Biochemist: What is the target?

Structural biologist: It is a carboxymuconolactone decarboxylase family protein from Micrococcaceae, possibly just one domain. Our nanobody faces a group of helices and nearby loops, including a proline-rich tail. All structures and outcomes here are predictions, untested by experiment.

Biochemist: The target sequence is MSAGDHFYLDKADPGSWRALNGLARKVAAAAEDAGLSRALVELLNIRVSQLNGCAYCLDLHTGYAVEAGVSAQKLAVLPAWRETELFDDLERAALAIGESVALLPDEETRLAELAVARAELTDEQYSALQWTAVAINAFNRVSVLSRHRVRPRAAAPEGHPPGEPAAEEPAPDAPRTPSTVAGGTA

The starting nanobody, numbered sequentially rather than by an antibody scheme, is QVQLVESGGGLVQAGGSLRLSCAASGFLTIYTTMAWYRQAPGKEREWVAAISTYTGSTRYADSVKGRFTISRDNAKNTVYLQMNSLKPEDTAVYYCNVEDRGADGGTYDYWGQGTQVTVSA

Predicted structure:
Amino acid sequence: MSAGDHFYLDKADPGSWRALNGLARKVAAAAEDAGLSRALVELLNIRVSQLNGCAYCLDLHTGYAVEAGVSAQKLAVLPAWRETELFDDLERAALAIGESVALLPDEETRLAELAVARAELTDEQYSALQWTAVAINAFNRVSVLSRHRVRPRAAAPEGHPPGEPAAEEPAPDAPRTPSTVAGGTA
Amino acid sequence: QVQLVESGGGLVQAGGSLRLSCAASGFLTIYTTMAWYRQAPGKEREWVAAISTYTGSTRYADSVKGRFTISRDNAKNTVYLQMNSLKPEDTAVYYCNVEDRGADGGTYDYWGQGTQVTVSA
């Protein structure tokens, strides 16, 4: 793929991209206020991203899930979550909501599945999980349509401090100063 | 565009405390990491602490573990560095950094102007 032909939906309309990130901030705050853990929210984000085939979002949210303490075992079996007892009632409710919003099954199926999930949740949790699913669906579509790149990771111990990309060369002749241009995309 | 403003530096005796603040303005995605770096005279800039503003996860350099605490206030787009049990070796200009993970697969770095911390013996 030629870099010069790559169309980025987020770059083409920075205003819409900014608004979508603003929505995500409101949704994240509502989930936190409702007492939903980051680990739970990331399970939903990953499951929806699997359903939509968003490689970029899978990479991003799997990283956040690991930071939040989600086990490798849970991540590995997540696509088959209905077939295991590894996920508790709250996690199963979140996953059911994520799948229902992403797939929008027929009304009878949707109402039945959401009723079961809602029984495990407060109204605030139910609302926050549905909004989380709506938001991640939108991010998935922006990333898929833009073909956002998944960068290969270095297979080394953590030795790279935050704020310095391993592949970017520093400015040659001055102390690092604030710049409008970060490193390039690979 | 994105601007980072550090504050809270100053002169303090060894064993004392200071609290640094870094306020971010402009657009950042929800997926950001904010960090503190420091640079002593004649030395290279070194990493001190970081926090994911998305997850709240924190990390510290070995030299400051147990003495420094990084925290965030997402409503104000601000991170803090509480520095306790300060030593003369902590004397440096402290810089705020934001790493914003771009949706295009890249990363974007922004730096503040720095705030001086001086710890007298």

Each candidate is compared with the template, the best design so far. What does S57→F do in the binder's CDR2, where serine only grazes the target's E67?

Structural biologist: It ranks better and becomes the template. The pose shifts and the ring packs against E67, probably covering surface that serine is too small to reach.

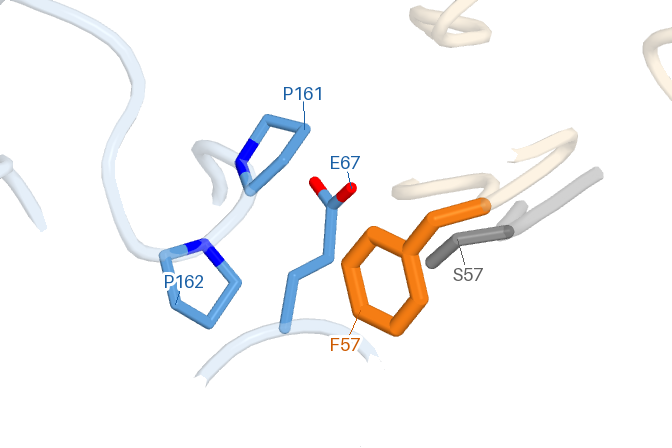
S57→F near target E67, P161 and P162, with the old side chain gray, the new one orange and target residues blue. Each close-up shows one of several predicted models, with close polar atoms joined by dashes; the text counts only contacts that most of the models share.

Biochemist: Take Y54→N/E99→H/R101→Y. In CDR2, Y54 hydrogen-bonds to target R38, E42 and N45 and packs against H61 and Y64. In CDR3, E99 lies near the target's like-charged E164, and R101 rests on L60.

Structural biologist: Predicted affinity falls sharply. N54 still bonds to R38 and E42 but loses N45 and H61, H99 has no steady partner, and Y101 stays on L60. I suspect the missing ring at 54, though the edits aren't separated.

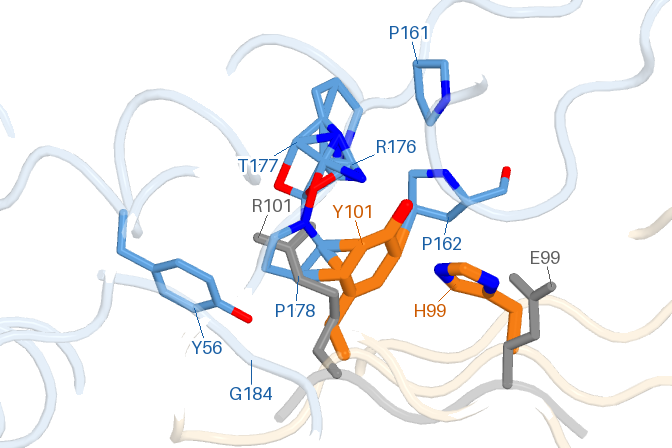
R101→Y and E99→H near target Y56, P161 and P162.

Biochemist: And R59→G/G102→I/Y108→F? CDR2's R59 touches target P161, while in CDR3 the G102 backbone hydrogen-bonds to Y56 and Y108 touches G183.

Structural biologist: That ranks worse. Positions 59 and 108 disengage, and I102 only brushes Y56. Those losses apparently outweigh new contacts elsewhere, including a salt bridge from binder E99 to target R176.

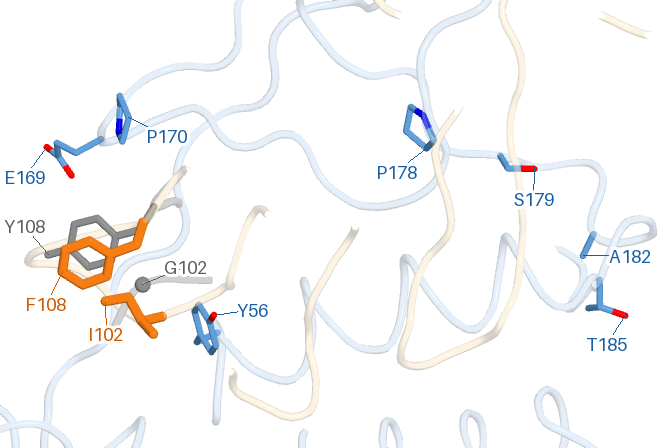
Y108→F and G102→I with target Y56, P170 and P178.

Biochemist: What about F57→L/G102→H/D104→E? The old residues meet target E67, Y56 and, for CDR3's D104, Y8.

Structural biologist: It is a poorer predicted binder. L57 keeps E67 and E104 adds K11, but H102 loses the hydrogen bond to Y56, a plausible cost.

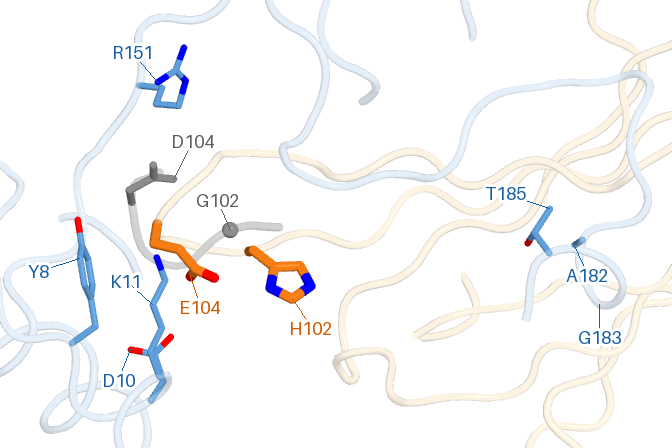
D104→E and G102→H with target Y8, D10 and K11.

Biochemist: Consider F27→Y/F57→I/D104→W. CDR1's F27 lies against target W17, R18 and N21, with F57 on E67 and D104 on Y8.

Structural biologist: This is predicted to destabilize the complex greatly. Y27 retains only R18, I57 stays on E67, and W104 leaves Y8 for D10, K11 and W17. The added hydroxyl or the bulky tryptophan may disturb the fit around W17.

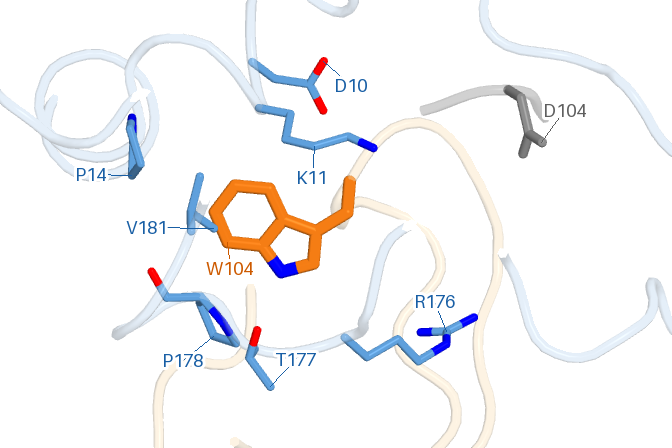
D104→W near target D10, K11 and P14, with the old binder laid onto the new pose.

Biochemist: How does R101→K/G102→I/Y108→E fare? R101 sits on target L60 near the like-charged R153, G102 bonds to Y56, and Y108 touches G183.

Structural biologist: The ranking is essentially unchanged, so the template stays. K101 keeps L60, E108 has no stable contact, and this time I102 preserves the backbone bond. A large side chain can evidently fit at 102 in some settings.

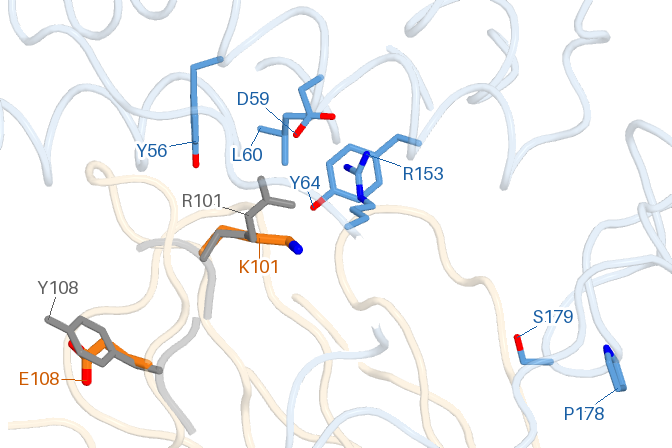
R101→K and Y108→E with target Y56, L60 and R153.

Biochemist: Then I30→R/T33→I/R101→I? In CDR1, I30 packs against target A24 and R25 and its backbone bonds to N21, while T33 has no regular partner. R101 is on L60.

Structural biologist: It ranks far worse, and no reliable pose emerges from which to read contacts. One possibility is that arginine at 30 is repelled by R25.

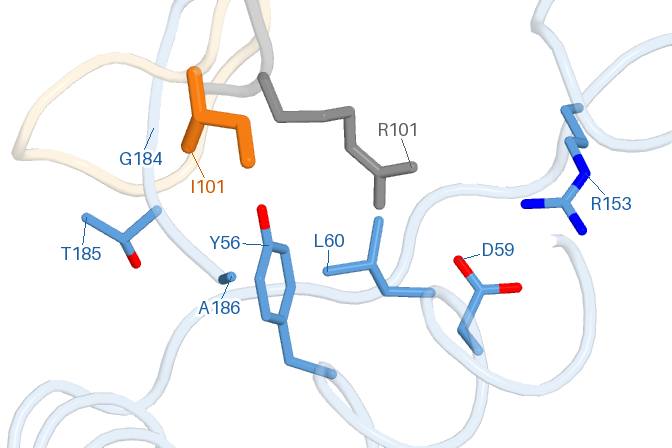
R101→I near target D59, L60 and R153, with the variant laid onto the earlier design's pose.

Biochemist: What of I30→V/R101→K/Y108→E, at the contacts with target A24 and R25, L60, and G183?

Structural biologist: Predicted affinity holds about level, and the template stands. V30 preserves isoleucine's contacts, K101 keeps L60, and E108 again disengages. A smaller branched hydrophobe seems adequate at 30.

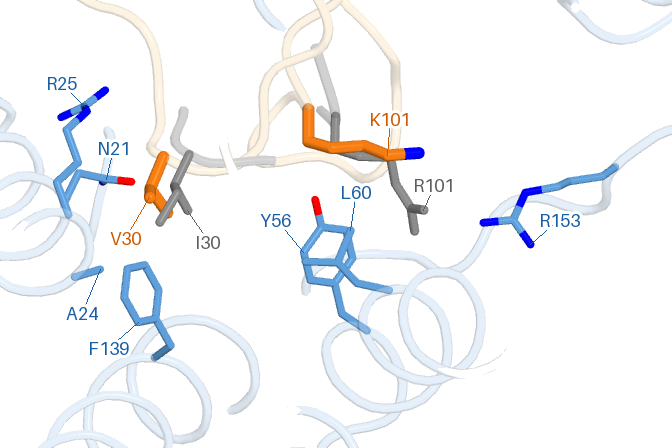
I30→V and R101→K with target N21, A24, R25 and L60.

Biochemist: And G102→K alone, where the backbone bonds to target Y56?

Structural biologist: Predicted affinity falls. The bond disappears and lysine scarcely reaches Y56. Glycine probably lets the loop present its backbone more easily.

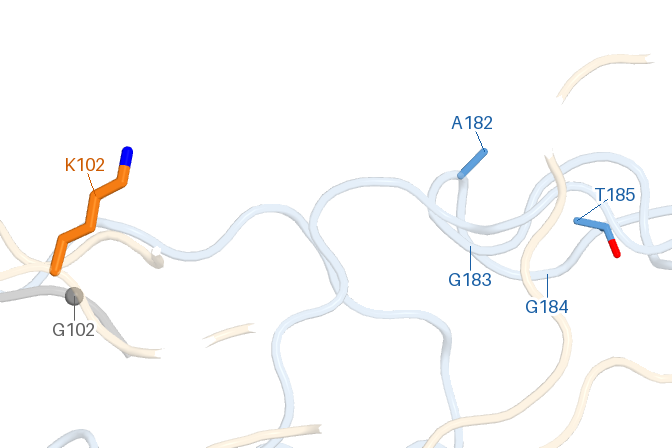
G102→K with target A182, G183, G184 and T185.

Biochemist: Now T33→E/E99→R/R101→H. T33 has no lasting contact, E99 is near target E164, and R101 lies on L60 near R153.

Structural biologist: This is a better predicted binder, and all three edits enter the template. R99 hydrogen-bonds to the P162 backbone, H101 keeps L60, E33 has no steady partner, and binder T29 gains W17. Relieving both like-charge pairings may explain it, but no edit can be credited alone.

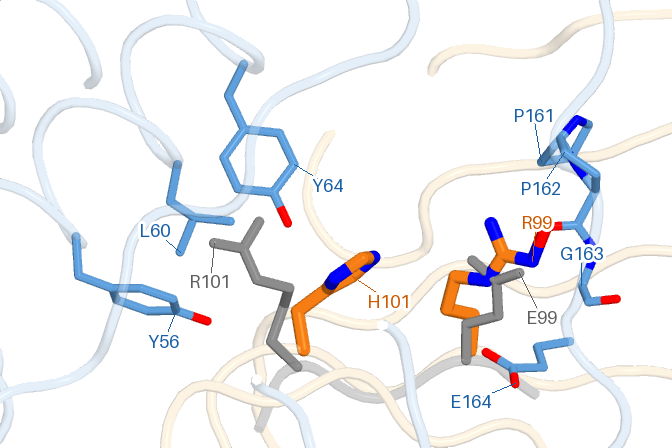
R101→H and E99→R with target L60, P162 and E164.

Biochemist: What happens with F57→A? The ring currently covers target E67 and A68.

Structural biologist: It ranks worse. Alanine still meets E67 but loses A68. Together with the serine comparison, that suggests side-chain bulk is useful here.

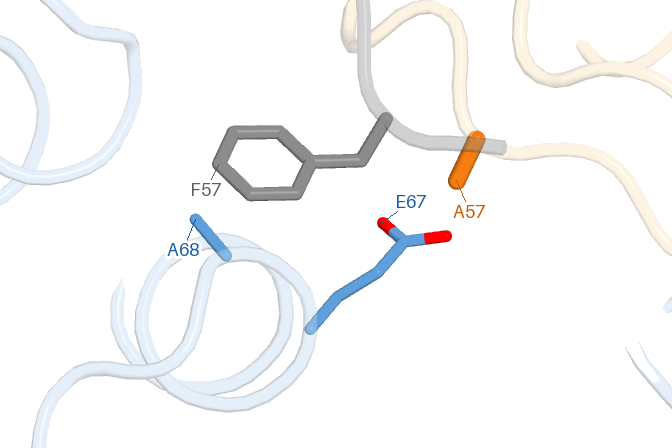
F57→A beside target E67 and A68.

Biochemist: Take I30→N/Y54→F/D104→N. I30 meets target N21, A24 and R25, Y54 bonds to R38, E42 and N45, and D104 now contacts Y8 and D10 and forms a salt bridge with K11.

Structural biologist: Predicted affinity drops steeply, and the nanobody adopts a different pose. N30 keeps only R25, F54 packs on R38 and Y64 without hydrogen bonds, and N104 holds only K11, through a hydrogen bond. Losing the hydrophobe, the hydroxyl or the charge could each contribute.

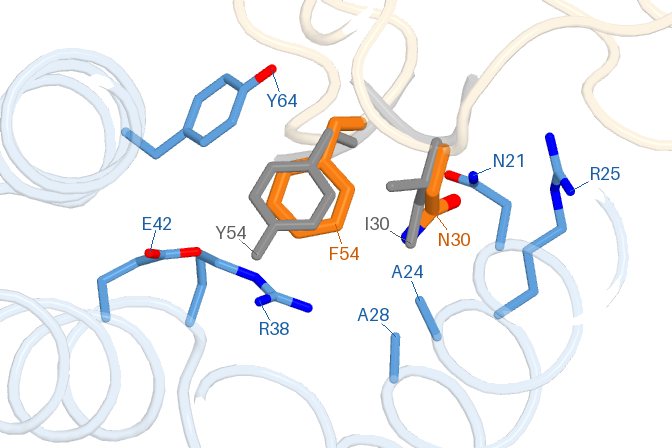
Y54→F and I30→N with target A24, R25, R38 and E42.

Biochemist: And T29→L/I30→K/T55→Y? CDR1's T29 touches target W17 and N21 and bonds through its backbone to R25, beside I30 on A24 and R25. CDR2's T55 packs against R38 and Y64 and bonds to E67.

Structural biologist: It is a much poorer predicted binder, with no trustworthy placement. A positive charge beside R25 is again suspect, as is crowding where the threonines sat.

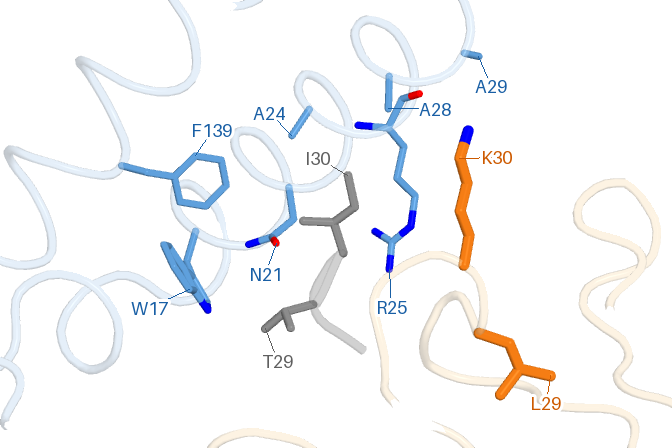
I30→K and T29→L near target W17, N21 and R25, with the variant laid onto the earlier design's pose.

Biochemist: How about I30→T/Y31→D/D109→E? Next to I30's patch, Y31 packs against target L60, H61, Y64 and F139 and bonds to H61. CDR3's D109 has no steady contact.

Structural biologist: That ranks far worse, and the pose is too uncertain to interpret. My guess is that a short, charged aspartate cannot replace a ring in such a largely hydrophobic niche, though threonine at 30 may also hurt.

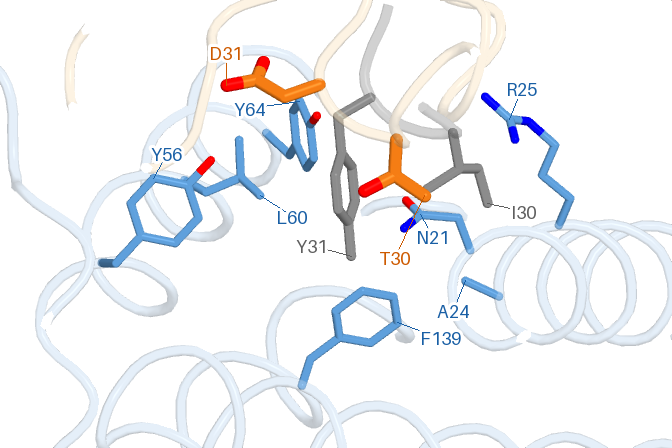
I30→T and Y31→D with target A24, L60, Y64 and F139.

Biochemist: Consider S52→T/G102→A/Y110→H. CDR2's S52 skims target Y64 and E67, G102 only brushes Y56 in this template, and CDR3's Y110 has no regular partner.

Structural biologist: Predicted affinity falls a long way. T52 packs against Y64, while A102 and H110 add nothing. Binder T55 loses its bond to E67 and T29 loses W17. The damage may be indirect, since the edited positions' contacts don't explain it.

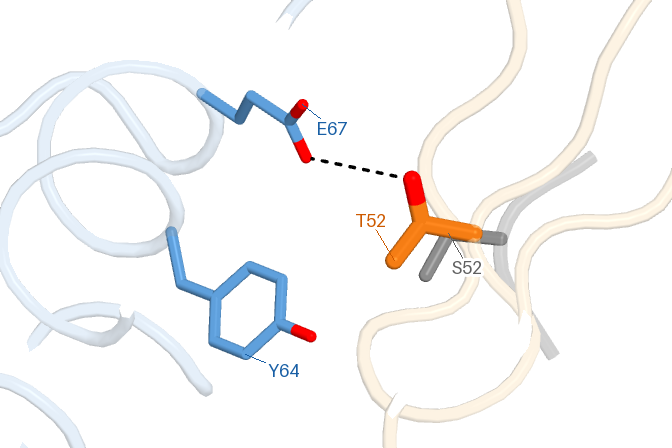
S52→T beside target Y64 and E67.

Biochemist: What about T55→L/R99→Y/A103→L? T55 bonds to target E67, R99 bonds to the P162 backbone, and CDR3's A103 lightly touches D10 and W17.

Structural biologist: These are predicted to destabilize the complex strongly, and the pose changes. L55 leaves Y64 and E67 for V41 and E42, Y99 bonds to R151, and L103 meets W17, Y56, H148 and R149. The larger side chains may gain these contacts by displacing a more favorable arrangement.

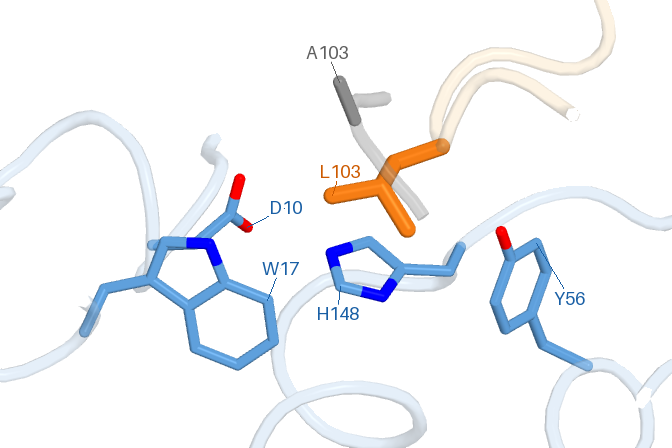
A103→L among target D10, W17, Y56 and H148, with the old binder laid onto the new pose.

Biochemist: And T32→N/R59→Q/D104→E? CDR1's T32 has no steady contact, R59 grazes target H160 and P161, and D104 meets Y8, D10 and K11.

Structural biologist: It ranks better and becomes the template. N32 brushes R25 and Y64, Q59 packs against P161 and P162, and E104 keeps its neighbors without the salt bridge. Binder E33 gains a hydrogen bond to Y64, R99 packs on E164, and the G105 backbone bonds to H148. The benefit may be spread widely, and D104→E also appeared in a poorer candidate.

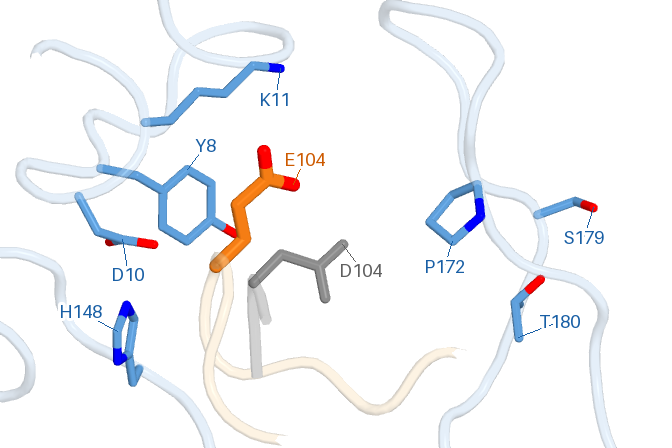
D104→E with target Y8, D10, K11 and H148.

Biochemist: What does G105→I/Y108→S/D109→E do in CDR3? The G105 backbone bonds to target H148 and R151, Y108 rests on A171, and D109 skims E168.

Structural biologist: It ranks worse. I105 loses both bonds, S108 disengages, and E109 barely reaches H160. Since losing the contact at 108 was tolerated earlier, I suspect isoleucine restricts the backbone at 105.

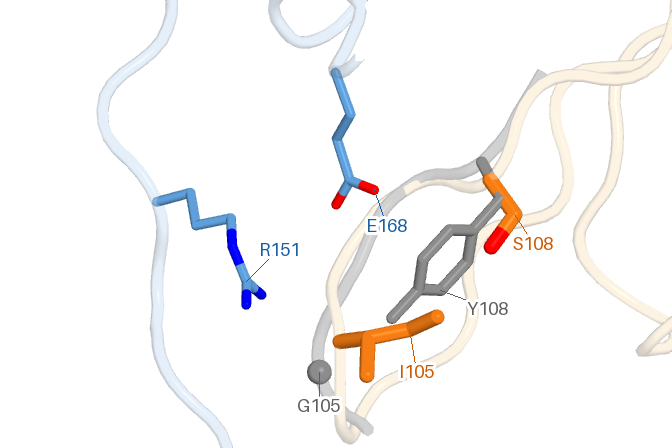
G105→I and Y108→S with target R151 and E168, with the old binder laid onto the new pose.

Biochemist: Which design is best overall?

Structural biologist: The one carrying T32→N/T33→E/S57→F/R59→Q/E99→R/R101→H/D104→E. It ranks far better than the start, with a confidently predicted interface.

Its sequence is QVQLVESGGGLVQAGGSLRLSCAASGFLTIYNEMAWYRQAPGKEREWVAAISTYTGFTQYADSVKGRFTISRDNAKNTVYLQMNSLKPEDTAVYYCNVRDHGAEGGTYDYWGQGTQVTVSA

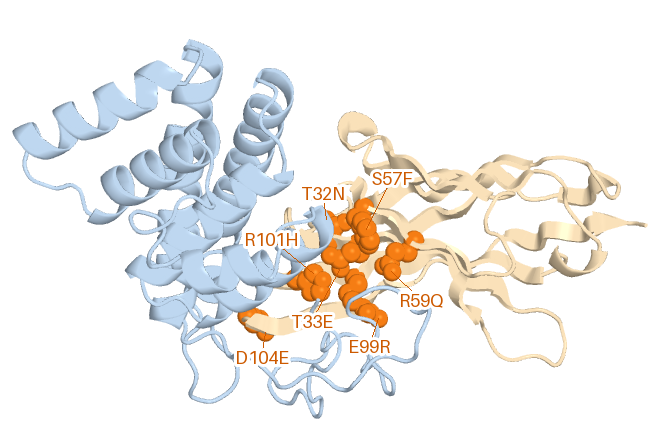
The final complex, with the target pale blue, the binder pale orange and side chains that differ from the start as orange spheres.

Biochemist: So what does this target want from a binder?

Structural biologist: In CDR1, the predictions favor phenylalanine at 27 against target W17, isoleucine or valine at 30 against A24 and R25, and tyrosine at 31 among L60, H61, Y64 and F139. In CDR2, they favor tyrosine at 54 for packing and bonding to E42 and N45, a small polar threonine at 55, and a large ring at 57 over E67.

CDR3 fares best with glycines at 102 and 105, whose backbones reach Y56, H148 and R151, and with an acidic residue at 104 near K11. Arginine at 99 and histidine at 101 appear to suit the neighboring charges.

The predictions argue against charged or polar residues at 30, removing the rings at 31 and 54, and adding bulk at 52, 55 or 103. Most of that evidence comes from combined edits; only the preferences at 57 and 102 have support from single changes.